# Editing an antibody Fv against a nucleotidyltransferase domain

The target is a polymerase beta nucleotidyltransferase domain-containing protein from unclassified Nitrospirota.

Target sequence: MFKKERDILQKIAEKLSINRRILKAIAYGSRVRGDYRGDSDLDILVIVDKKDNEIRDNILDIFYSYELESDISFSLTIFSLEELEFNERLRSPFIENIRKEGVTFYDSEYGRKKDSLKVSS

Starting Fv: VH: EVKLVESGGGLVQPGGSLKLSCAASGISISSYWMSWVRQTPEKRLEWVAYINKDGSEKYYPDTVKGRFTISRDNAKNSLYLQMSSLRSEDTAMYYCAREGLGELLSLDEDVWGAGTTVTVSS VL: DIQMTQSPSSLSASLGGKVTITCKASQDILHRLAWYQHKPGKGPRLLIQYALFRAPDIPSRFTGSGSGRDYSFSISNLEPEDIAIYYCLQSFDDDTFGGGTQLEIK

Folding the sequences together gives this model.
């Protein structure tokens, strides 16, 4: 994955962090592995607490704004926690591949817990 | 055999001190946060201390802050709890725990010892 | 500090039955909730993380659900080894356990 792509994902992570219902975002697929061909999309999985139109539109708007400013094309998949649990329980090839090769660029867990603990000490 | 074994509990008078130890075997603690958790006679569970991977960050609830100190020795695969100015409300079973990874897609189980009893009584 | 209200404090149920235990948080904890089983002479055992995800090797008869402030834990097909105290734990901010639920099998 190129430095330009990493830099843009970091900016997207900052935008995603505003909504605490967005739990995790992972880049995966050929552009992460480095074996992509031509104009392959950058594949993204976003995990949310639950899916509704508001959160879906929010996520789409964030990524779309960066597609307009760059030559990066995103392929988005959004899972709720329930969908993630279901896929993990069934050992879906999709989730197993993401676990093996995925690159997390946003996770709400680290910032929330550690920020709180640091403030109290 | 994966084990955490607590030791150093016993009977102590109010105002006294004890040092608890936790020895890990069959697993490494060096890459994990560690904690002490206690169960009171009323069967309530309370966290007592957290320590990060290298021991540079330590956290306590107000109930024990200033009286208890968590520490670790990763070379000896061991965790410690120094307790001072002990009170009757510190009477509990004390558990050592290795915190599991808490991130989605990287969830791991935690590991707990069987506990050591501390009784603070005159 | 986030308060966790666990209900009921004790339960009695028949073998093969189903029980449900609830925890209510004083604020939204965004699924940062775990369920533990505790038996005498042993350390606590993690059953469920993130409100929904069973820990490794936990039977499917243990289930979790809920969101926001309100979370539930159920055991179906009750077995004698399920006699224990069950606790919820929030880990959104400084860990807080629920008060516990003693399960008896009659």
């Amino acid at each position: 994955m190129f430095k330009k792509e990493r830099d843009i994902l970091q900016k997207i992570a900052e935008k995603l962090s505003i909504n605490r219902r967005i739990l995790k975002a992972i880049a995966y697929g050929s552009r992460v592995r480095g074996d992509y061909r031509g104009d392959s999309d950058l594949d993204i999985l976003v995990i949310v607490d639950k899916k509704d139109n508001e959160i879906r539109d929010n996520i789409l708007d964030i990524f779309y704004s960066y597609e307009l400013e760059s030559d990066i094309s995103f392929s988005l998949t959004i899972f709720s926690l329930e969908e993630l649990e279901f896929n993990e329980r069934l050992r879906s090839p999709f989730i197993e591949n993401i676990r093996k090769e995925g690159v997390t660029f946003y996770d709400s867990e680290y910032g929330r817990k550690k920020d709180s603990l640091k403030v109290s000490s | 055999e994966v084990k955490l074994v607590e030791s150093g509990g016993g009977l102590v008078q109010p105002g006294g001190s004890l040092k608890l130890s936790c020895a890990a075997s069959g697993i490494s603690i060096s890459s994990y946060w560690m904690s002490w958790v206690r169960q009171t006679p009323e069967k309530r569970l309370e966290w007592v201390a957290y320590i990060n991977k290298d021991g540079s960050e330590k956290y306590y609830p107000d109930t024990v802050k200033g009286r208890f100190t968590i520490s670790r020795d990763n070379a000896k695969n061991s965790l410690y709890l120094q307790m001072s100015s002990l009170r009757s409300e510190d009477t509990a079973m004390y558990y050592c725990a290795r915190e599991g990874l808490g991130e989605l897609l990287s969830l791991d189980e935690d590991v707990w010892g069987a506990g050591t009893t501390v009784t603070v009584s005159s | 500090d986030i308060q966790m209200t666990q209900s009921p404090s004790s339960l009695s149920a028949s073998l093969g039955g189903k029980v449900t235990i609830t925890c209510k948080a004083s604020q939204d904890i965004l699924h940062r909730l775990a369920w533990y089983q505790h038996k005498p002479g042993k350390g606590p055992r993690l059953l469920i993380q993130y409100a929904l995800f069973r820990a490794p090797d936990i039977p499917s008869r243990f289930t979790g659900s809920g969101s926001g402030r309100d979370y539930s834990f159920s055991i179906s097909n009750l077995e004698p080894e399920d006699i224990a105290i069950y606790y919820c734990l929030q880990s959104f901010d400084d860990d807080t356990f629920g008060g516990g639920t003693q399960l008896e099998i009659k």

The site has a hydrophobic patch, including target Leu23, Ile26, Leu81, Leu84 and Ile95. Around it lie charged residues: Glu85 and Glu88 on a helix, and Arg20, Glu109 and Lys113 in loops.

Antibody residues are labelled heavy-chain or light-chain, and numbering runs sequentially along each chain. All structures and binding outcomes here are computed predictions, and none is an experimental measurement. Each mutant is built on the best design so far, called the reference.

## 1. Light-chain Y50N and F53E

Following these CDR-L2 edits, the complex shows greatly impaired predicted binding. In the reference, light-chain Tyr50 hydrogen-bonds to target Glu109, and light-chain Phe53 lies against target Leu81, Leu84, Glu85 and Glu88. The mutant cannot be placed reliably. Plausibly, asparagine is too short and glutamate is repelled by the acidic helix.

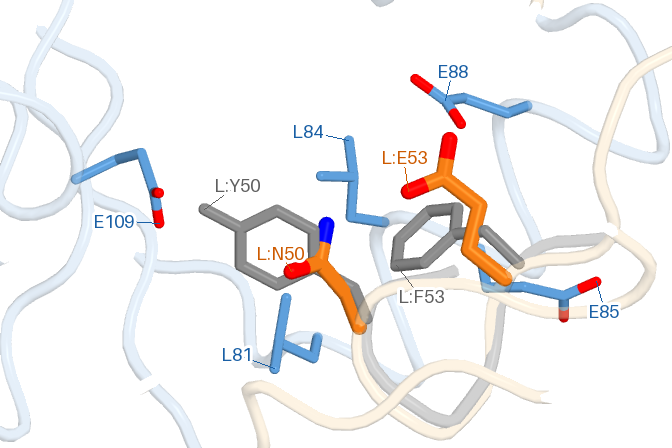
Light-chain F53E and Y50N laid onto the reference pose, with old side chains gray, new ones orange, and target Leu81, Leu84, Glu85, Glu88 and Glu109 blue. Only one of the repeated predictions is pictured each time, with dashes for its possible hydrogen bonds; some don't hold up in repeat predictions, and the text doesn't count them.

## 2. Heavy-chain G102L and light-chain S91F

With this pair, the binder is expected to bind about as tightly as before. In CDR-H3, heavy-chain residue 102 only grazes target Glu109 either way. In CDR-L3, light-chain Phe91 packs against target Glu109, which serine hardly reaches, and makes a backbone hydrogen bond to target Arg112. The added contacts bring no evident benefit, and the reference stands.

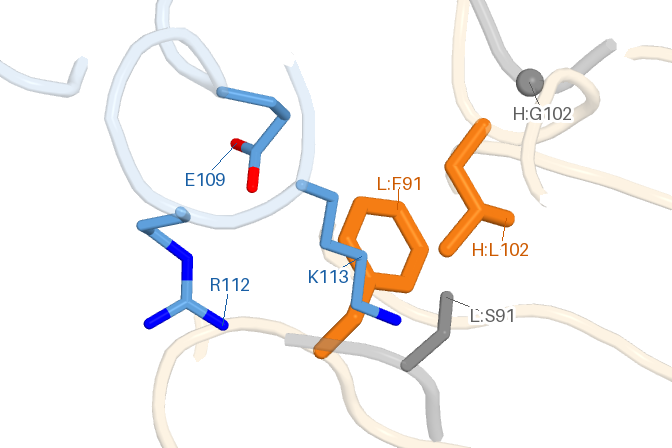
Light-chain S91F and heavy-chain G102L beside target Glu109, Arg112 and Lys113.

## 3. Light-chain L52F and F92Y

These substitutions sharply reduce predicted affinity. In CDR-L2, light-chain Leu52 touches target Leu81 and Glu82, whereas phenylalanine keeps only Leu81. Light-chain Tyr92 engages target Arg20, but the pose shifts and heavy-chain Trp33 loses target Lys114. One or both larger side chains may fit only by displacing the Fv.

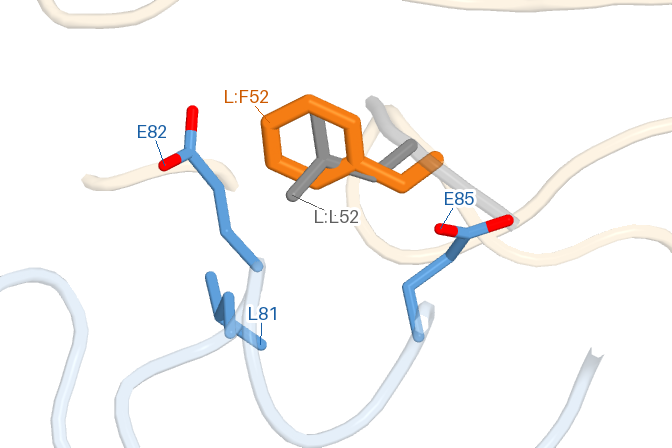
Light-chain L52F beside target Leu81, Glu82 and Glu85.

## 4. Heavy-chain Y59R and light-chain R32I

Against the reference, this mutant is predicted to be a far poorer binder, and its pose is uncertain. Heavy-chain Tyr59 has no stable contact to lose. Light-chain Arg32, in CDR-L1, hydrogen-bonds to target Ser108 and forms a salt bridge with target Glu109. Isoleucine can do neither, making it the likelier cause.

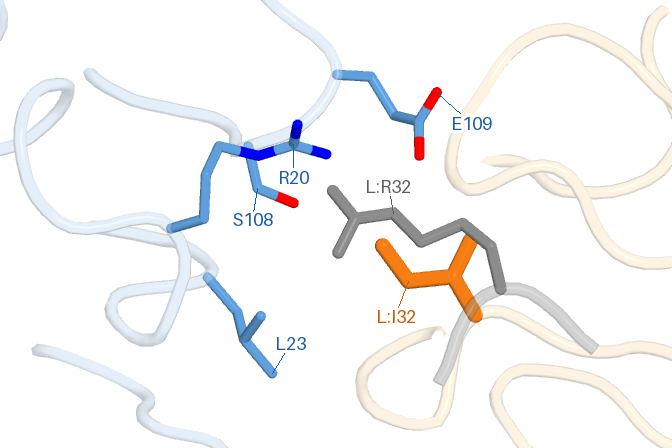
Light-chain R32I with target Arg20, Leu23, Ser108 and Glu109.

## 5. Heavy-chain E103L and light-chain F53I

Following these edits, modelled binding is essentially unchanged. Heavy-chain Leu103 gives up the glutamate's salt bridge to target Lys24, but also its like-charge approach to target Asp107. Light-chain Ile53 retains target Leu81, Leu84 and Glu85, suggesting that an aliphatic side chain can serve here. The pose shifts, bringing CDR-H1 onto target Tyr110. Neither edit is kept.

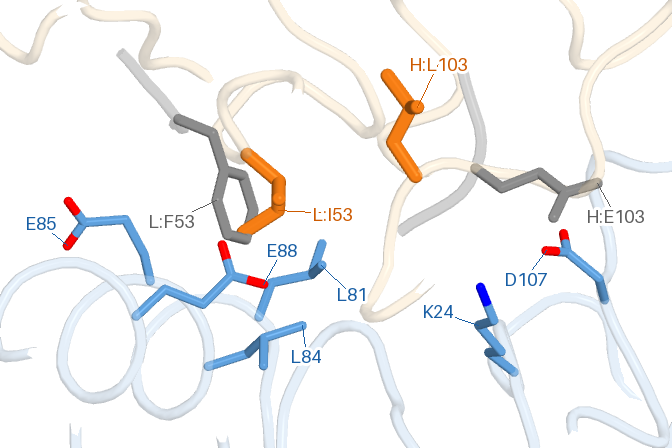
Light-chain F53I and heavy-chain E103L with target Lys24, Leu81, Leu84, Glu85, Glu88 and Asp107.

## 6. Light-chain R32H and S91W

With these edits, the binder is expected to bind more tightly, and it becomes the reference. Light-chain His32 replaces the salt bridge to target Glu109 with a hydrogen bond. Being mostly neutral, it also avoids placing a positive charge near target Arg20.

Light-chain Trp91 packs against target Glu109 and hydrogen-bonds to it, as suits a broad ring carrying an NH donor. Relieved repulsion and fuller contact may both help, though their contributions cannot be separated.

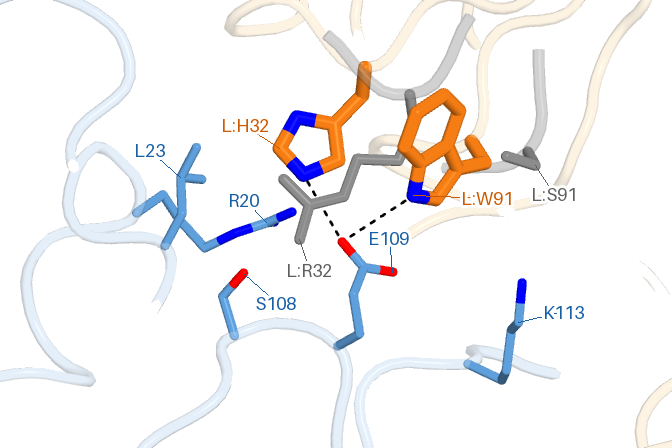
Light-chain R32H and S91W with target Arg20, Ser108, Glu109 and Lys113.

## 7. Light-chain L30Y and D93Q

These substitutions reduce computed affinity. In CDR-L1, light-chain Leu30 rests against target Arg20, Arg21 and Asp49, while tyrosine keeps only Arg21. Light-chain Gln93 adds just a glancing contact with target Ser116. The rigid ring probably fits this loop surface less well than leucine.

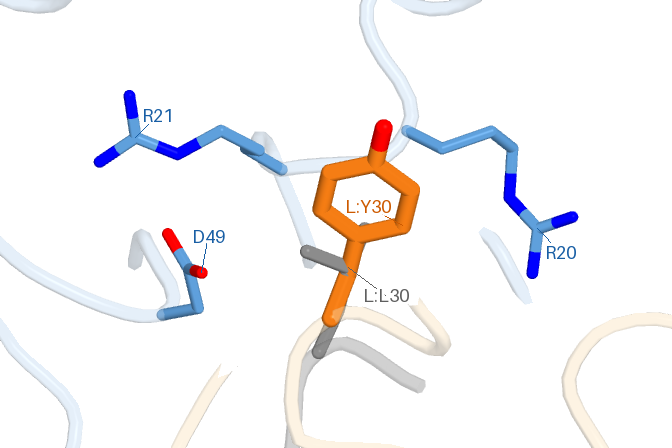
Light-chain L30Y beside target Arg20, Arg21 and Asp49.

## 8. Light-chain L52I and D94Y

Relative to the reference, these edits are predicted to give a poorer binder. Light-chain Ile52 keeps target Leu81 and Glu85 but loses Glu82, as phenylalanine does in mutant 3. Light-chain Tyr94 merely brushes target Ser116. Leucine's shape may suit this helix, although neither mutant tests it alone.

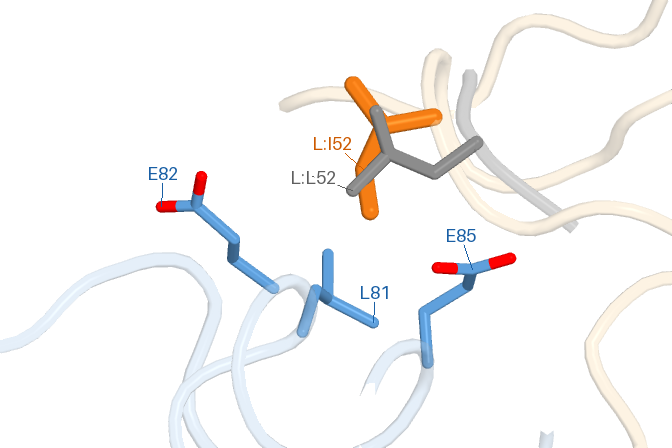
Light-chain L52I beside target Leu81, Glu82 and Glu85.

## 9. Heavy-chain Y50N and light-chain Y50W

Following these edits, the complex shows improved predicted binding, and both are carried into the new reference. Light-chain Tyr50 touches target Leu81 and hydrogen-bonds to target Glu109; tryptophan instead packs against target Leu23 and Glu109. In CDR-H2, heavy-chain Asn50 largely gives up the tyrosine's contact with target Lys113. The larger ring's reach into the hydrophobic patch is a plausible source of the gain, but either edit could contribute.

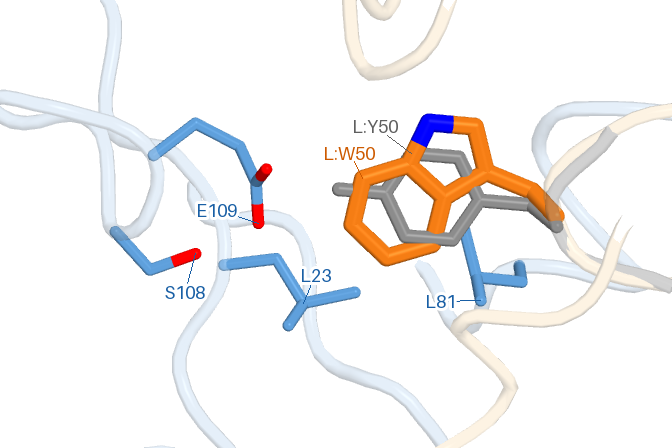
Light-chain Y50W with target Leu23, Leu81, Ser108 and Glu109.

## 10. Heavy-chain L105Q and light-chain H32K

With this pair, the binder is expected to bind less tightly. Heavy-chain Leu105 sits among target Ile26, Ile47 and Ile95, with a backbone hydrogen bond to target Arg99. Glutamine trades these for contact with target Leu84 and a hydrogen bond to target Glu88. Light-chain Lys32 forms a salt bridge with target Glu109 but returns positive charge to the vicinity of target Arg20. Lost hydrophobic burial and renewed repulsion could each be costly.

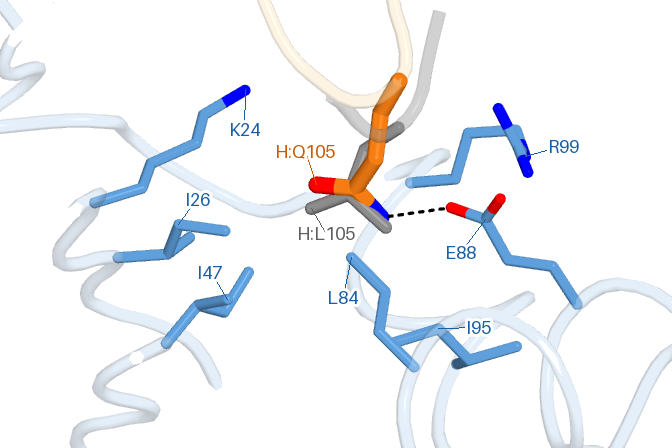
Heavy-chain L105Q with target Ile26, Ile47, Leu84, Glu88, Ile95 and Arg99.

## 11. Heavy-chain W33Y and light-chain H31T

These substitutions greatly reduce predicted affinity. Heavy-chain Trp33 spans target Gly111, Arg112 and Lys113, while tyrosine reaches only Lys113. Light-chain His31 touches target Asp49, Lys50 and Leu81, while threonine keeps only Leu81. Both replacements cover less of the target, and heavy-chain Leu105 also loses its backbone hydrogen bond.

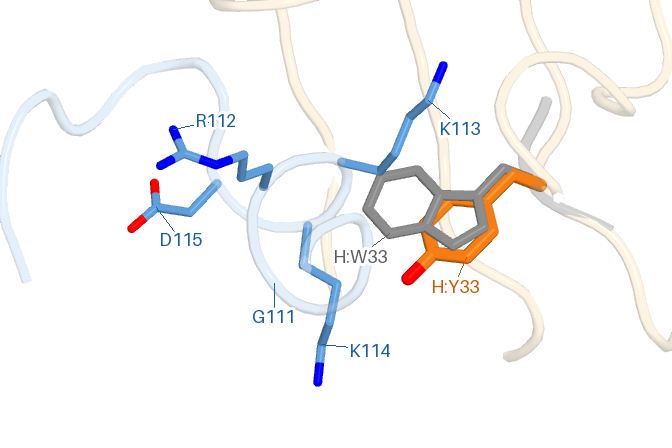
Heavy-chain W33Y beside target Gly111 through Asp115.

## 12. Heavy-chain W33Q and E103S

Against the reference, this mutant is predicted to be about as good a binder, and it is not kept. Heavy-chain Gln33 scarcely reaches target Arg112, and heavy-chain Ser103 removes the negative charge near target Asp107. Heavy-chain Tyr59 and light-chain Trp91 pick up target Lys113 and Arg112 respectively, perhaps compensating. Since heavy-chain Trp33 is replaceable here, suspicion in mutant 11 leans toward light-chain H31T.

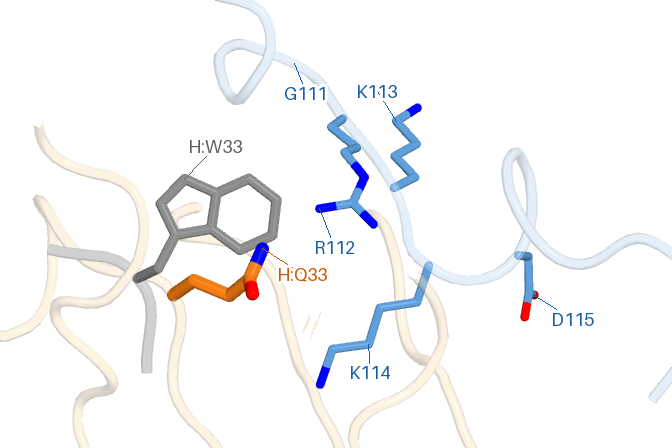
Heavy-chain W33Q beside target Gly111 through Asp115.

## 13. Light-chain H32R and W50K

Following these edits, computed binding is severely impaired, and no reliable pose emerges. In the reference, both residues engage target Glu109, and light-chain Trp50 also covers target Leu23. The starting design accommodates light-chain Arg32, so the likelier problem is losing the aromatic ring, or bringing two positive charges toward target Arg20.

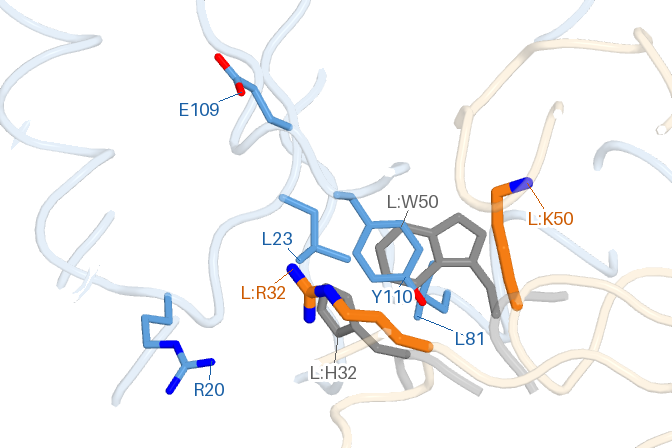
Light-chain H32R and W50K with target Arg20, Leu23, Leu81, Glu109 and Tyr110.

## 14. Light-chain F53G and D93M

With these edits, the binder is expected to bind less tightly. Light-chain residue 93 has no lasting contact before or after. Light-chain Gly53 forfeits the ring's packing along the target helix and only skims target Glu85. Uncovering target Leu81 and Leu84 probably explains the loss, consistent with the tolerance for isoleucine in mutant 5.

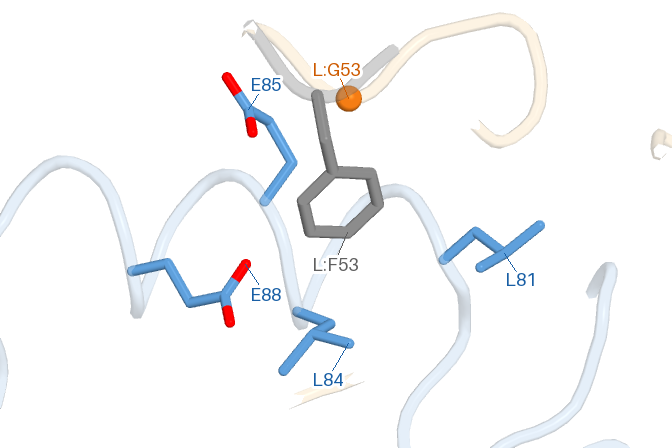
Light-chain F53G beside target Leu81, Leu84, Glu85 and Glu88.

## 15. Heavy-chain K53N and G102I

These substitutions are roughly neutral for predicted affinity. Heavy-chain residue 53 makes no steady contact in either form. Heavy-chain Ile102 gains packing against target Glu109, but the pose shifts and light-chain Trp91 loses its hydrogen bond to that residue. The effects may cancel, and the reference stands.

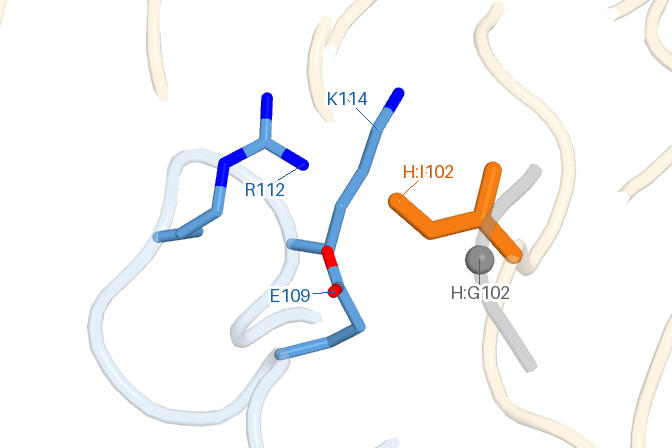
Heavy-chain G102I with target Glu109, Arg112 and Lys114.

## The resulting design and what the target wants

The best design is mutant 9, carrying heavy-chain Y50N and light-chain R32H, Y50W and S91W. It is predicted to bind far better than the start, with a confidently modelled interface.

Final Fv: VH: EVKLVESGGGLVQPGGSLKLSCAASGISISSYWMSWVRQTPEKRLEWVANINKDGSEKYYPDTVKGRFTISRDNAKNSLYLQMSSLRSEDTAMYYCAREGLGELLSLDEDVWGAGTTVTVSS VL: DIQMTQSPSSLSASLGGKVTITCKASQDILHHLAWYQHKPGKGPRLLIQWALFRAPDIPSRFTGSGSGRDYSFSISNLEPEDIAIYYCLQWFDDDTFGGGTQLEIK

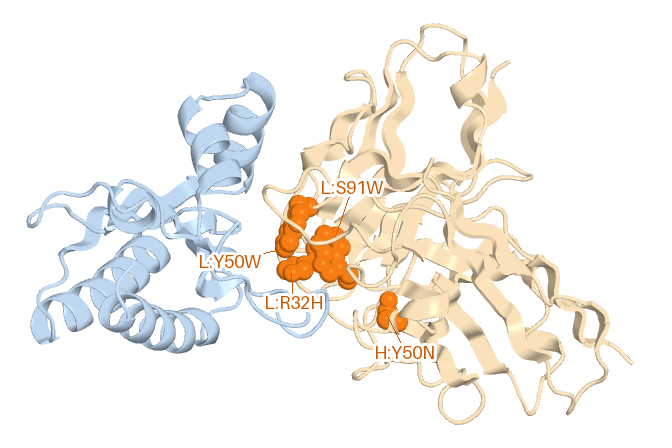
The final complex, with the target pale blue, the binder pale orange and side chains that differ from the start as orange spheres.

The predictions favor nonpolar cover for the hydrophobic patch: heavy-chain Leu104 on target Leu23, Leu81 and Leu84, heavy-chain Leu105 among the target isoleucines, and light-chain Leu52 and Phe53 along the helix, with isoleucine tolerated in place of the phenylalanine. Around target Glu109, they favor aromatic packing and neutral hydrogen-bond donors, supplied by light-chain His32, Trp50 and Trp91. Light-chain Leu30 and His31 appear worth preserving, while heavy-chain positions 102 and 103 are more permissive.

Because the edits come in pairs, these preferences remain inferences. The predictions argue against polar residues at heavy-chain 105, glycine or glutamate at light-chain 53, a differently shaped side chain at light-chain 52, and loss of the ring at light-chain 50. At light-chain 32, they favor a side chain that hydrogen-bonds to target Glu109 without setting a positive charge beside target Arg20.